# Editing a nanobody against a bacterial Bro-N domain-containing protein

The target, a bacterial Bro-N domain-containing protein, or possibly one domain of it: MPNEKLYVEVIVRFDTGGNVIPKEIVWHDGRHFSIDRILDVRQAASLKAGGQGDRYTIRIGGQLRYLFFERSAERTGRTLGKWFITAA

The starting binder, a nanobody: QVQLQESGGGLVQAGGSLRLSCAVSGSISSINKMDWYRQAPGKQRELVASLRSSGTTTYADSVKGRFTITRDNAKNTVYLQMNSLKPEDTAVYYCHAIKDLPGSLLDYSLYWGQGTQVTVSS

The site combines strand residues of the target (I25, W27, R31, F33, I60, Q63 and R65) with loop residues, among them E4 to L6, H28, D29, G61 and the C-terminal stretch from I85 to A88. The nanobody meets it mainly through CDR3, with help from CDR1, CDR2 and the framework. Residues are numbered sequentially along each chain, with no antibody numbering scheme.

All structures and binding outcomes here are computed from models of the complex, and none is measured. Each mutant is built on, and compared with, the best design so far, called the parent sequence.

## Around the target's H28 loop

For K33→R/D100→E, the predicted outcome is a loss of affinity. In the parent, binder K33 rests against target H28, while binder D100 hydrogen-bonds to W27 and H28, close to the like-charged D29. Both edits keep the charge and extend the side chain, which may upset a close fit. The mutant has no reliable modelled pose, however, and the two effects cannot be separated.

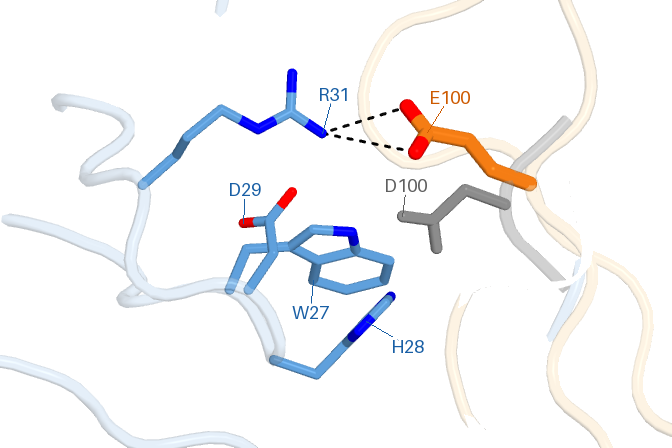
Close-up of D100→E near target W27, H28, D29 and R31, with the old side chain in gray, the new one in orange and target residues in blue. Only one of the repeated predictions is pictured each time, with dashes for its possible hydrogen bonds; some don't hold up in repeat predictions, and the text doesn't count them.

The model suggests that D100→H/S104→T leaves affinity far lower than before. Histidine replaces the small carboxylate that bonds to target W27 and H28 with a ring, and threonine adds a methyl group to a serine that only grazes target Q63. Position 100 has more contacts to lose, but with no trustworthy placement for this mutant, the cause stays open.

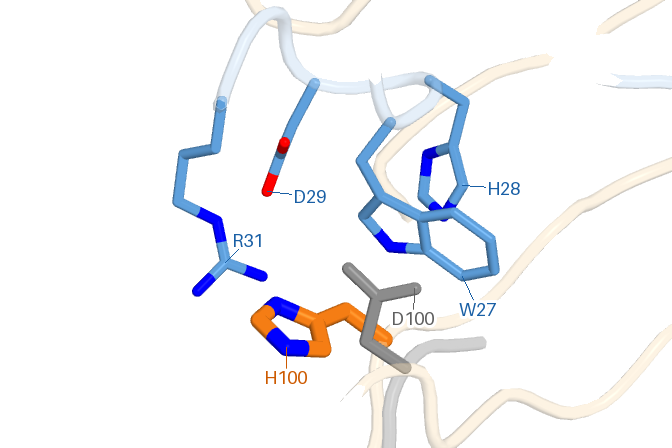
D100→H beside target W27, H28, D29 and R31.

## The hydrophobic patch and CDR1

With Y108→S, predicted affinity falls steeply. The binder's tyrosine lies against target L6, W27, I85, T86 and A87, and hydrogen-bonds to the backbone of T86 and A87. The model finds no convincing pose for the mutant. Serine keeps a hydroxyl but has neither the reach nor the ring, so it probably leaves this largely nonpolar surface uncovered.

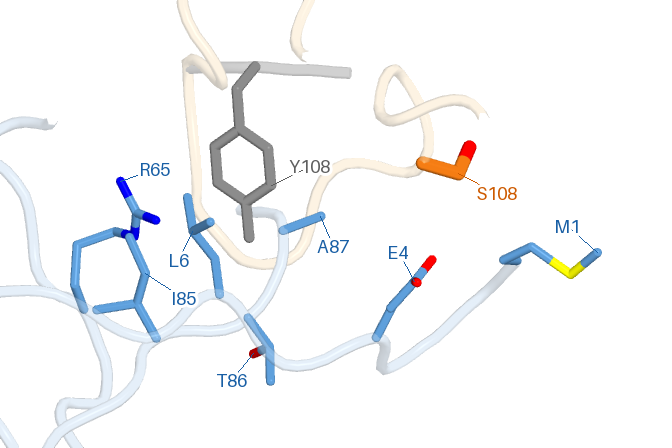
Y108→S laid onto the parent's pose, with target residues including L6, I85, T86 and A87.

Compared with the parent sequence, the binder carrying N32→F/L106→Y shows a predicted loss of affinity. In the parent, binder N32 touches target H28, and binder L106 nestles against I25, W27 and F33 while its backbone bonds to R65. Both replacements are bulky aromatics, and tyrosine also brings a polar group to a greasy spot. Either could interfere, and the complex is too uncertain to say which does.

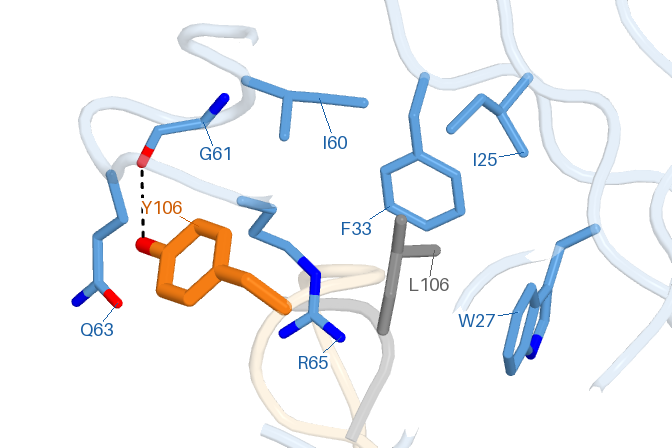
L106→Y among target residues including I25, W27, F33 and R65.

The N32→L mutant is predicted to bind about as well as the parent sequence. Leucine trades the asparagine's contact with target H28 for contacts with W27 and D29. Nearby, binder R52 settles against H28, and binder D100 gives up its hydrogen bond to H28 while gaining a salt bridge to target R31. These exchanges seem to cancel, and the edit is not carried forward.

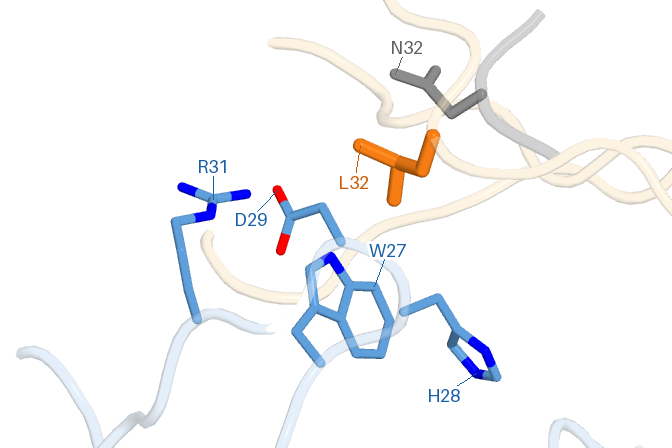
N32→L with target W27, H28, D29 and R31.

For Y108→E, the prediction is a large loss of affinity. Glutamate reaches farther than serine, but it offers a charge where target L6, W27 and I85 previously met an aromatic ring. No dependable pose emerges. Burying a carboxylate means stripping away its water, a cost this surface seems unlikely to repay.

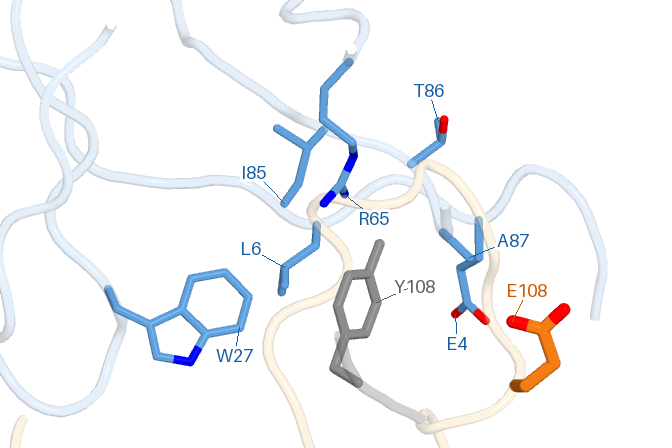
Y108→E laid onto the parent's pose, with target residues including E4, L6, W27 and I85.

According to the model, N32→Y leaves affinity lower than before. The binder's small amide next to target H28 becomes a large ring, and the mutant's position on the target is unresolved. Since leucine is tolerated here and both aromatic-bearing mutants fare worse, the likely limit at position 32 is size or shape.

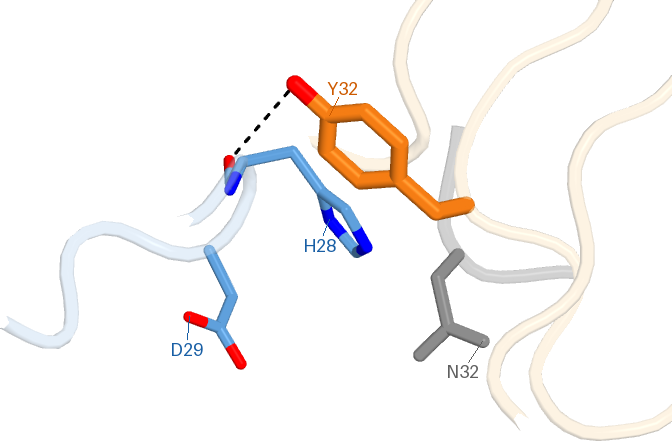
N32→Y next to target H28 and D29.

When S104→F/Y108→R is made, computed affinity drops sharply. Phenylalanine enlarges a binder residue that hardly meets target Q63, and arginine replaces the ring lying on L6, W27 and I85. There is no credible pose to inspect. The result fits the other mutants lacking an aromatic at 108, although F104 may contribute too.

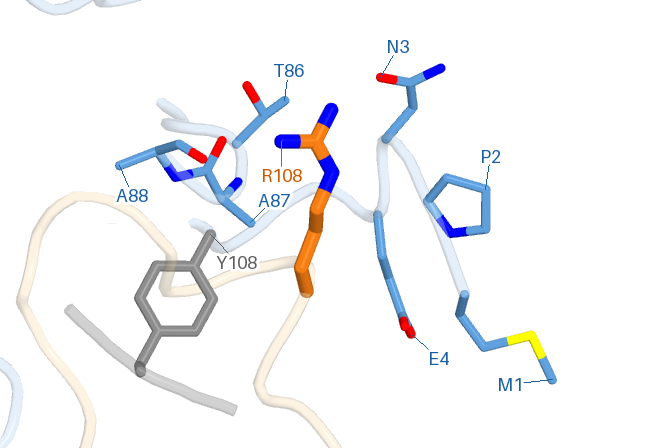
Y108→R laid onto the parent's pose, with target M1 to E4 and T86 to A88.

Relative to the parent sequence, the binder carrying L106→D shows a large predicted loss of affinity. Aspartate is branched like leucine and not much smaller, but it is charged, whereas leucine's target partners I25, W27 and F33 are hydrophobic. The model cannot place the mutant with any certainty. Losing the nonpolar surface at 106 is the likeliest explanation.

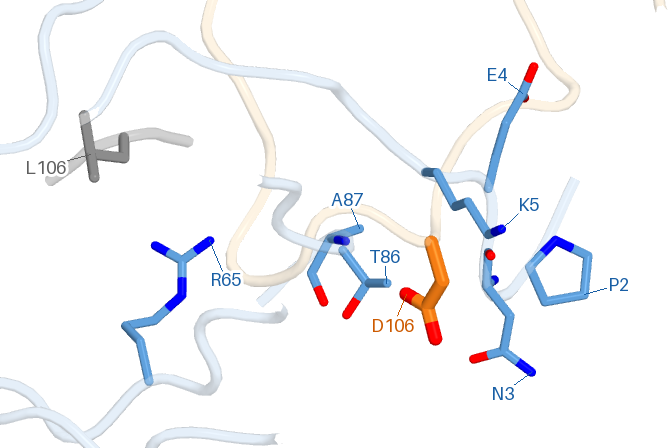
L106→D laid onto the parent's pose, with target residues including E4, K5, R65 and T86.

## CDR3 along W27 and F33

Binding of the D100→N/L106→F mutant is modelled as on par with that of the parent sequence. Binder N100 keeps the hydrogen bonds to target W27 and H28 and adds one to D29, which the aspartate's charge would tend to repel. Binder F106 still covers W27 and F33 and now leans on I60 and R65, but it loses I25 and the backbone bond to R65.

Elsewhere, binder R52 reaches target D29, while binder N32 leaves H28, L105 leaves I60 and Y108 loses its bond to T86. The pair appears tolerated, though one edit could be offsetting the other. The parent stays as it is.

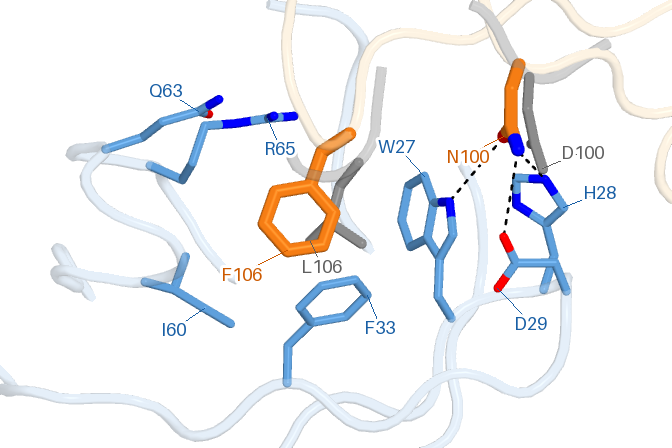
L106→F and D100→N with target residues including W27, H28, D29, F33 and R65.

For D100→R/L106→M, the computed outcome is a large loss of affinity. Arginine reverses the charge and greatly lengthens the binder residue that bonds to target W27 and H28, in the neighborhood of the positive R31. Methionine keeps position 106 hydrophobic but changes its shape against I25, W27 and F33. Arginine looks the more disruptive, though the lack of a settled pose makes that only an inference.

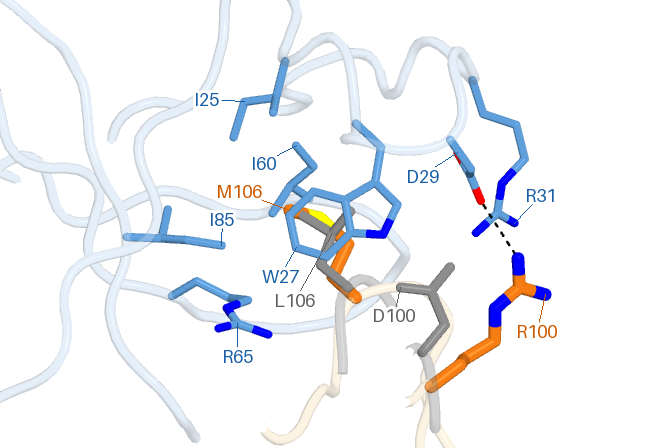
L106→M and D100→R with target residues including I25, W27, D29 and R31.

The model suggests that L105→I/Y108→F leaves affinity higher than before. Binder I105 keeps the leucine's contacts with target F33 and I60 and its backbone bond to R65, and it also reaches G61. Binder F108 covers the same L6, W27, I85, T86 and A87 surface as tyrosine, without the hydrogen bonds to the target backbone. Binder N32 loses touch with H28.

The hydroxyl at 108 is thus dispensable in this pairing, which suggests the ring does the important work. Neither edit can take sole credit, and both enter the parent sequence.

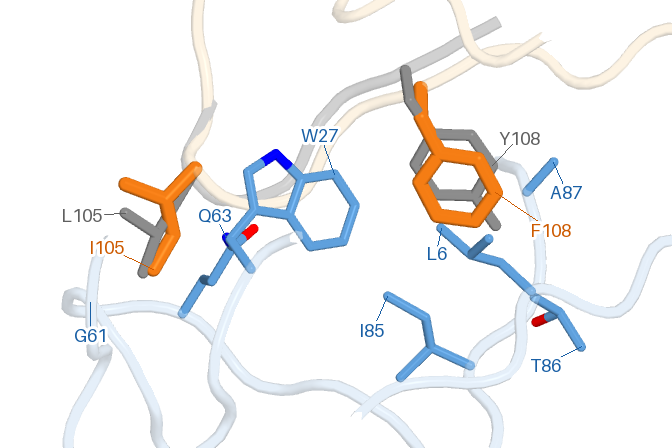
Y108→F and L105→I with target residues including L6, W27, G61 and I85.

With D100→H/I105→L, predicted affinity slips. Binder H100 still hydrogen-bonds to target W27 and H28 and lies against W27. The restored leucine at 105 keeps F33 but loses I60, G61 and the backbone bond to R65. Binder I98 also leaves H28, and L106 leaves I25.

There are gains, including a salt bridge from binder D107 to target R65, contact between binder L106 and R65, and a backbone bond from binder F108 to A88. They apparently fail to make up for the thinner hydrophobic packing, though either edit could be responsible.

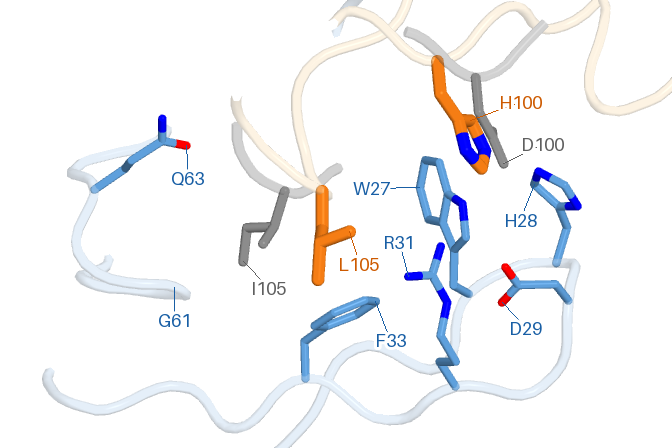
I105→L and D100→H with target residues including W27, H28, F33 and G61.

## CDR3 and its neighbors from H28 to A88

Compared with the parent sequence, the binder carrying S104→V shows a predicted gain in affinity. Serine only brushes target Q63, whereas valine sits against R65 and A88, and binder D107 now rests on A88 too. Arginine has a hydrocarbon stem and alanine a methyl group, so both can suit a small nonpolar partner. That new packing probably outweighs the contacts lost between binder I98 and L110 and target L6, and between binder I105 and G61. V104 joins the parent sequence.

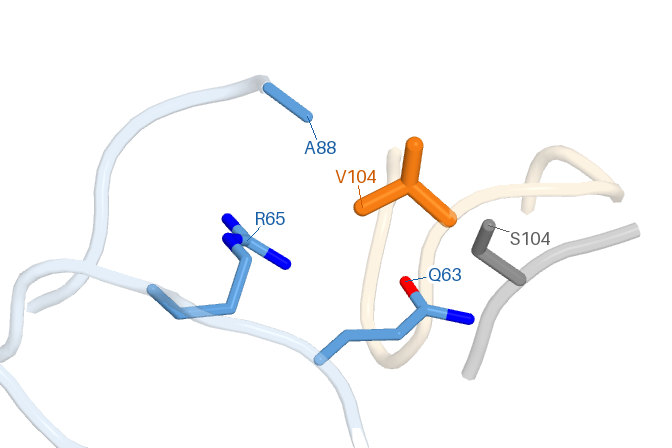
S104→V with target Q63, R65 and A88.

The S109→Y mutant is expected to bind more weakly than the parent sequence. Neither serine nor tyrosine at this binder position makes lasting contact with the target, so the effect looks indirect. Binder V104 comes away from target R65 and A88, and binder I105 loses a backbone bond to Q63, although I105 regains G61 and L110 regains L6. The larger side chain may change how CDR3 sits.

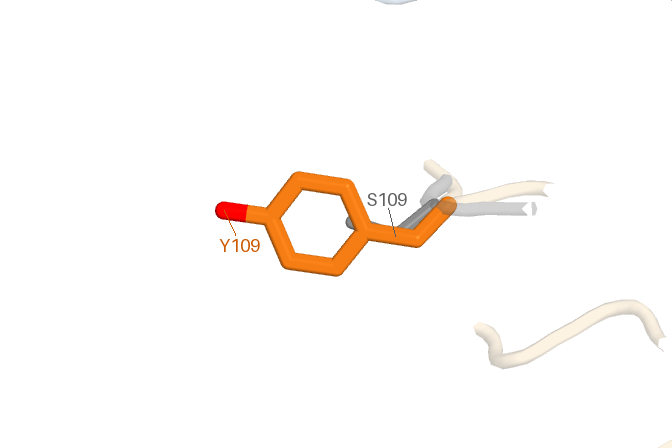
S109→Y, with no target residue near enough to be drawn.

For D100→E, the predicted outcome is a loss of affinity. Like the aspartate, binder E100 bonds to target W27 and H28, lies against W27 and remains near the like-charged D29. It even adds a salt bridge to R31. Meanwhile, binder F108 loses its contact with W27. The longer side chain may disturb the packing around that tryptophan, at a cost the salt bridge does not cover.

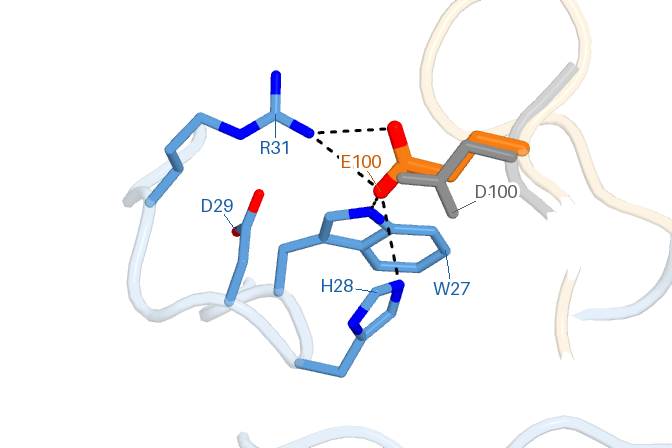
D100→E with target W27, H28, D29 and R31.

In the model, L101→I/D107→A leaves affinity far lower than before. Binder L101 has no persistent target contact, and isoleucine only skims A88. Binder D107 rests on target A88 and hydrogen-bonds to its backbone, while alanine does neither and merely grazes R65. Binder V104 also loses R65 and A88, although L106 gains I60 and F108 gains a backbone bond to A88. Weakened packing at the target's C-terminus may contribute, but the contacts do not clearly explain so large a drop.

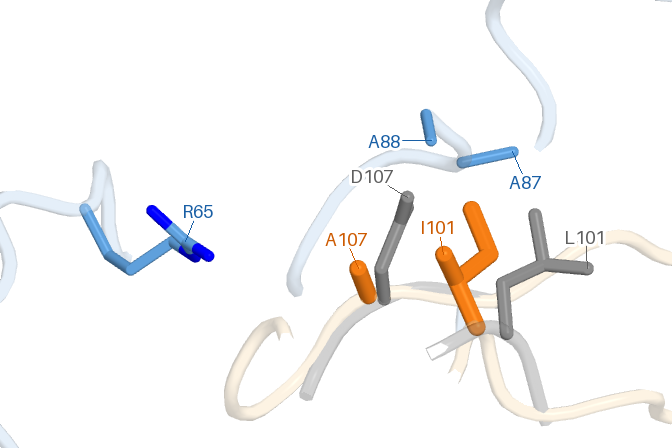
D107→A and L101→I with target R65, A87 and A88.

When D107→A/S109→Y is made, modelled affinity declines. Binder A107 again gives up target A88 for a glancing contact with R65, and binder Y109 now lies against A88. As in the previous mutant, binder L106 gains I60 and F108 gains a backbone bond to A88, while V104 loses both its partners. L106 also loses its backbone bond to R65. Because S109→Y lowers predicted affinity by itself, the alanine's share is unclear.

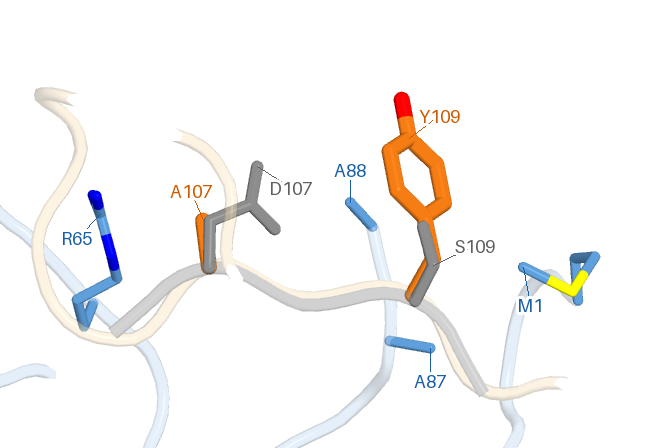
D107→A and S109→Y with target M1, R65, A87 and A88.

## What this target wants

The best design overall carries S104→V/L105→I/Y108→F: QVQLQESGGGLVQAGGSLRLSCAVSGSISSINKMDWYRQAPGKQRELVASLRSSGTTTYADSVKGRFTITRDNAKNTVYLQMNSLKPEDTAVYYCHAIKDLPGVILDFSLYWGQGTQVTVSS

Its predicted binding is far better than that of the starting nanobody, though the modelled interface is only moderately certain.

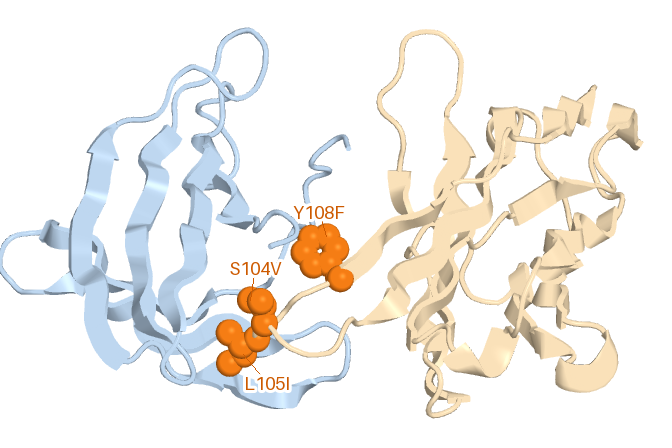
The whole final complex, with the target in pale blue, the binder in pale orange and the side chains that differ from the start as orange spheres.

The predictions favor a hydrophobic stretch of CDR3 as the core of the interface. Binder position 108 suits an aromatic ring over target L6, W27 and I85 to A87, with no evident need for a hydroxyl. Position 106 suits leucine against I25, W27 and F33, and phenylalanine is tolerated there alongside N100. Isoleucine at 105, favored together with F108, covers F33, I60 and Q63, and the backbone at 105 and 106 bonds to R65. A compact valine at 104, against R65 and A88, is the one edit shown to help alone.

Around that core, the models favor a short hydrogen-bonding side chain at binder position 100, facing target W27 and H28. K33, R52 and I98 also meet H28, and D107 holds the backbone of A88. The predictions argue against serine or a charge at 108, aspartate at 106, longer side chains at 100, and bulky aromatics at 32 or 109. They also discourage trading the packing of V104 or F108 for an extra polar contact.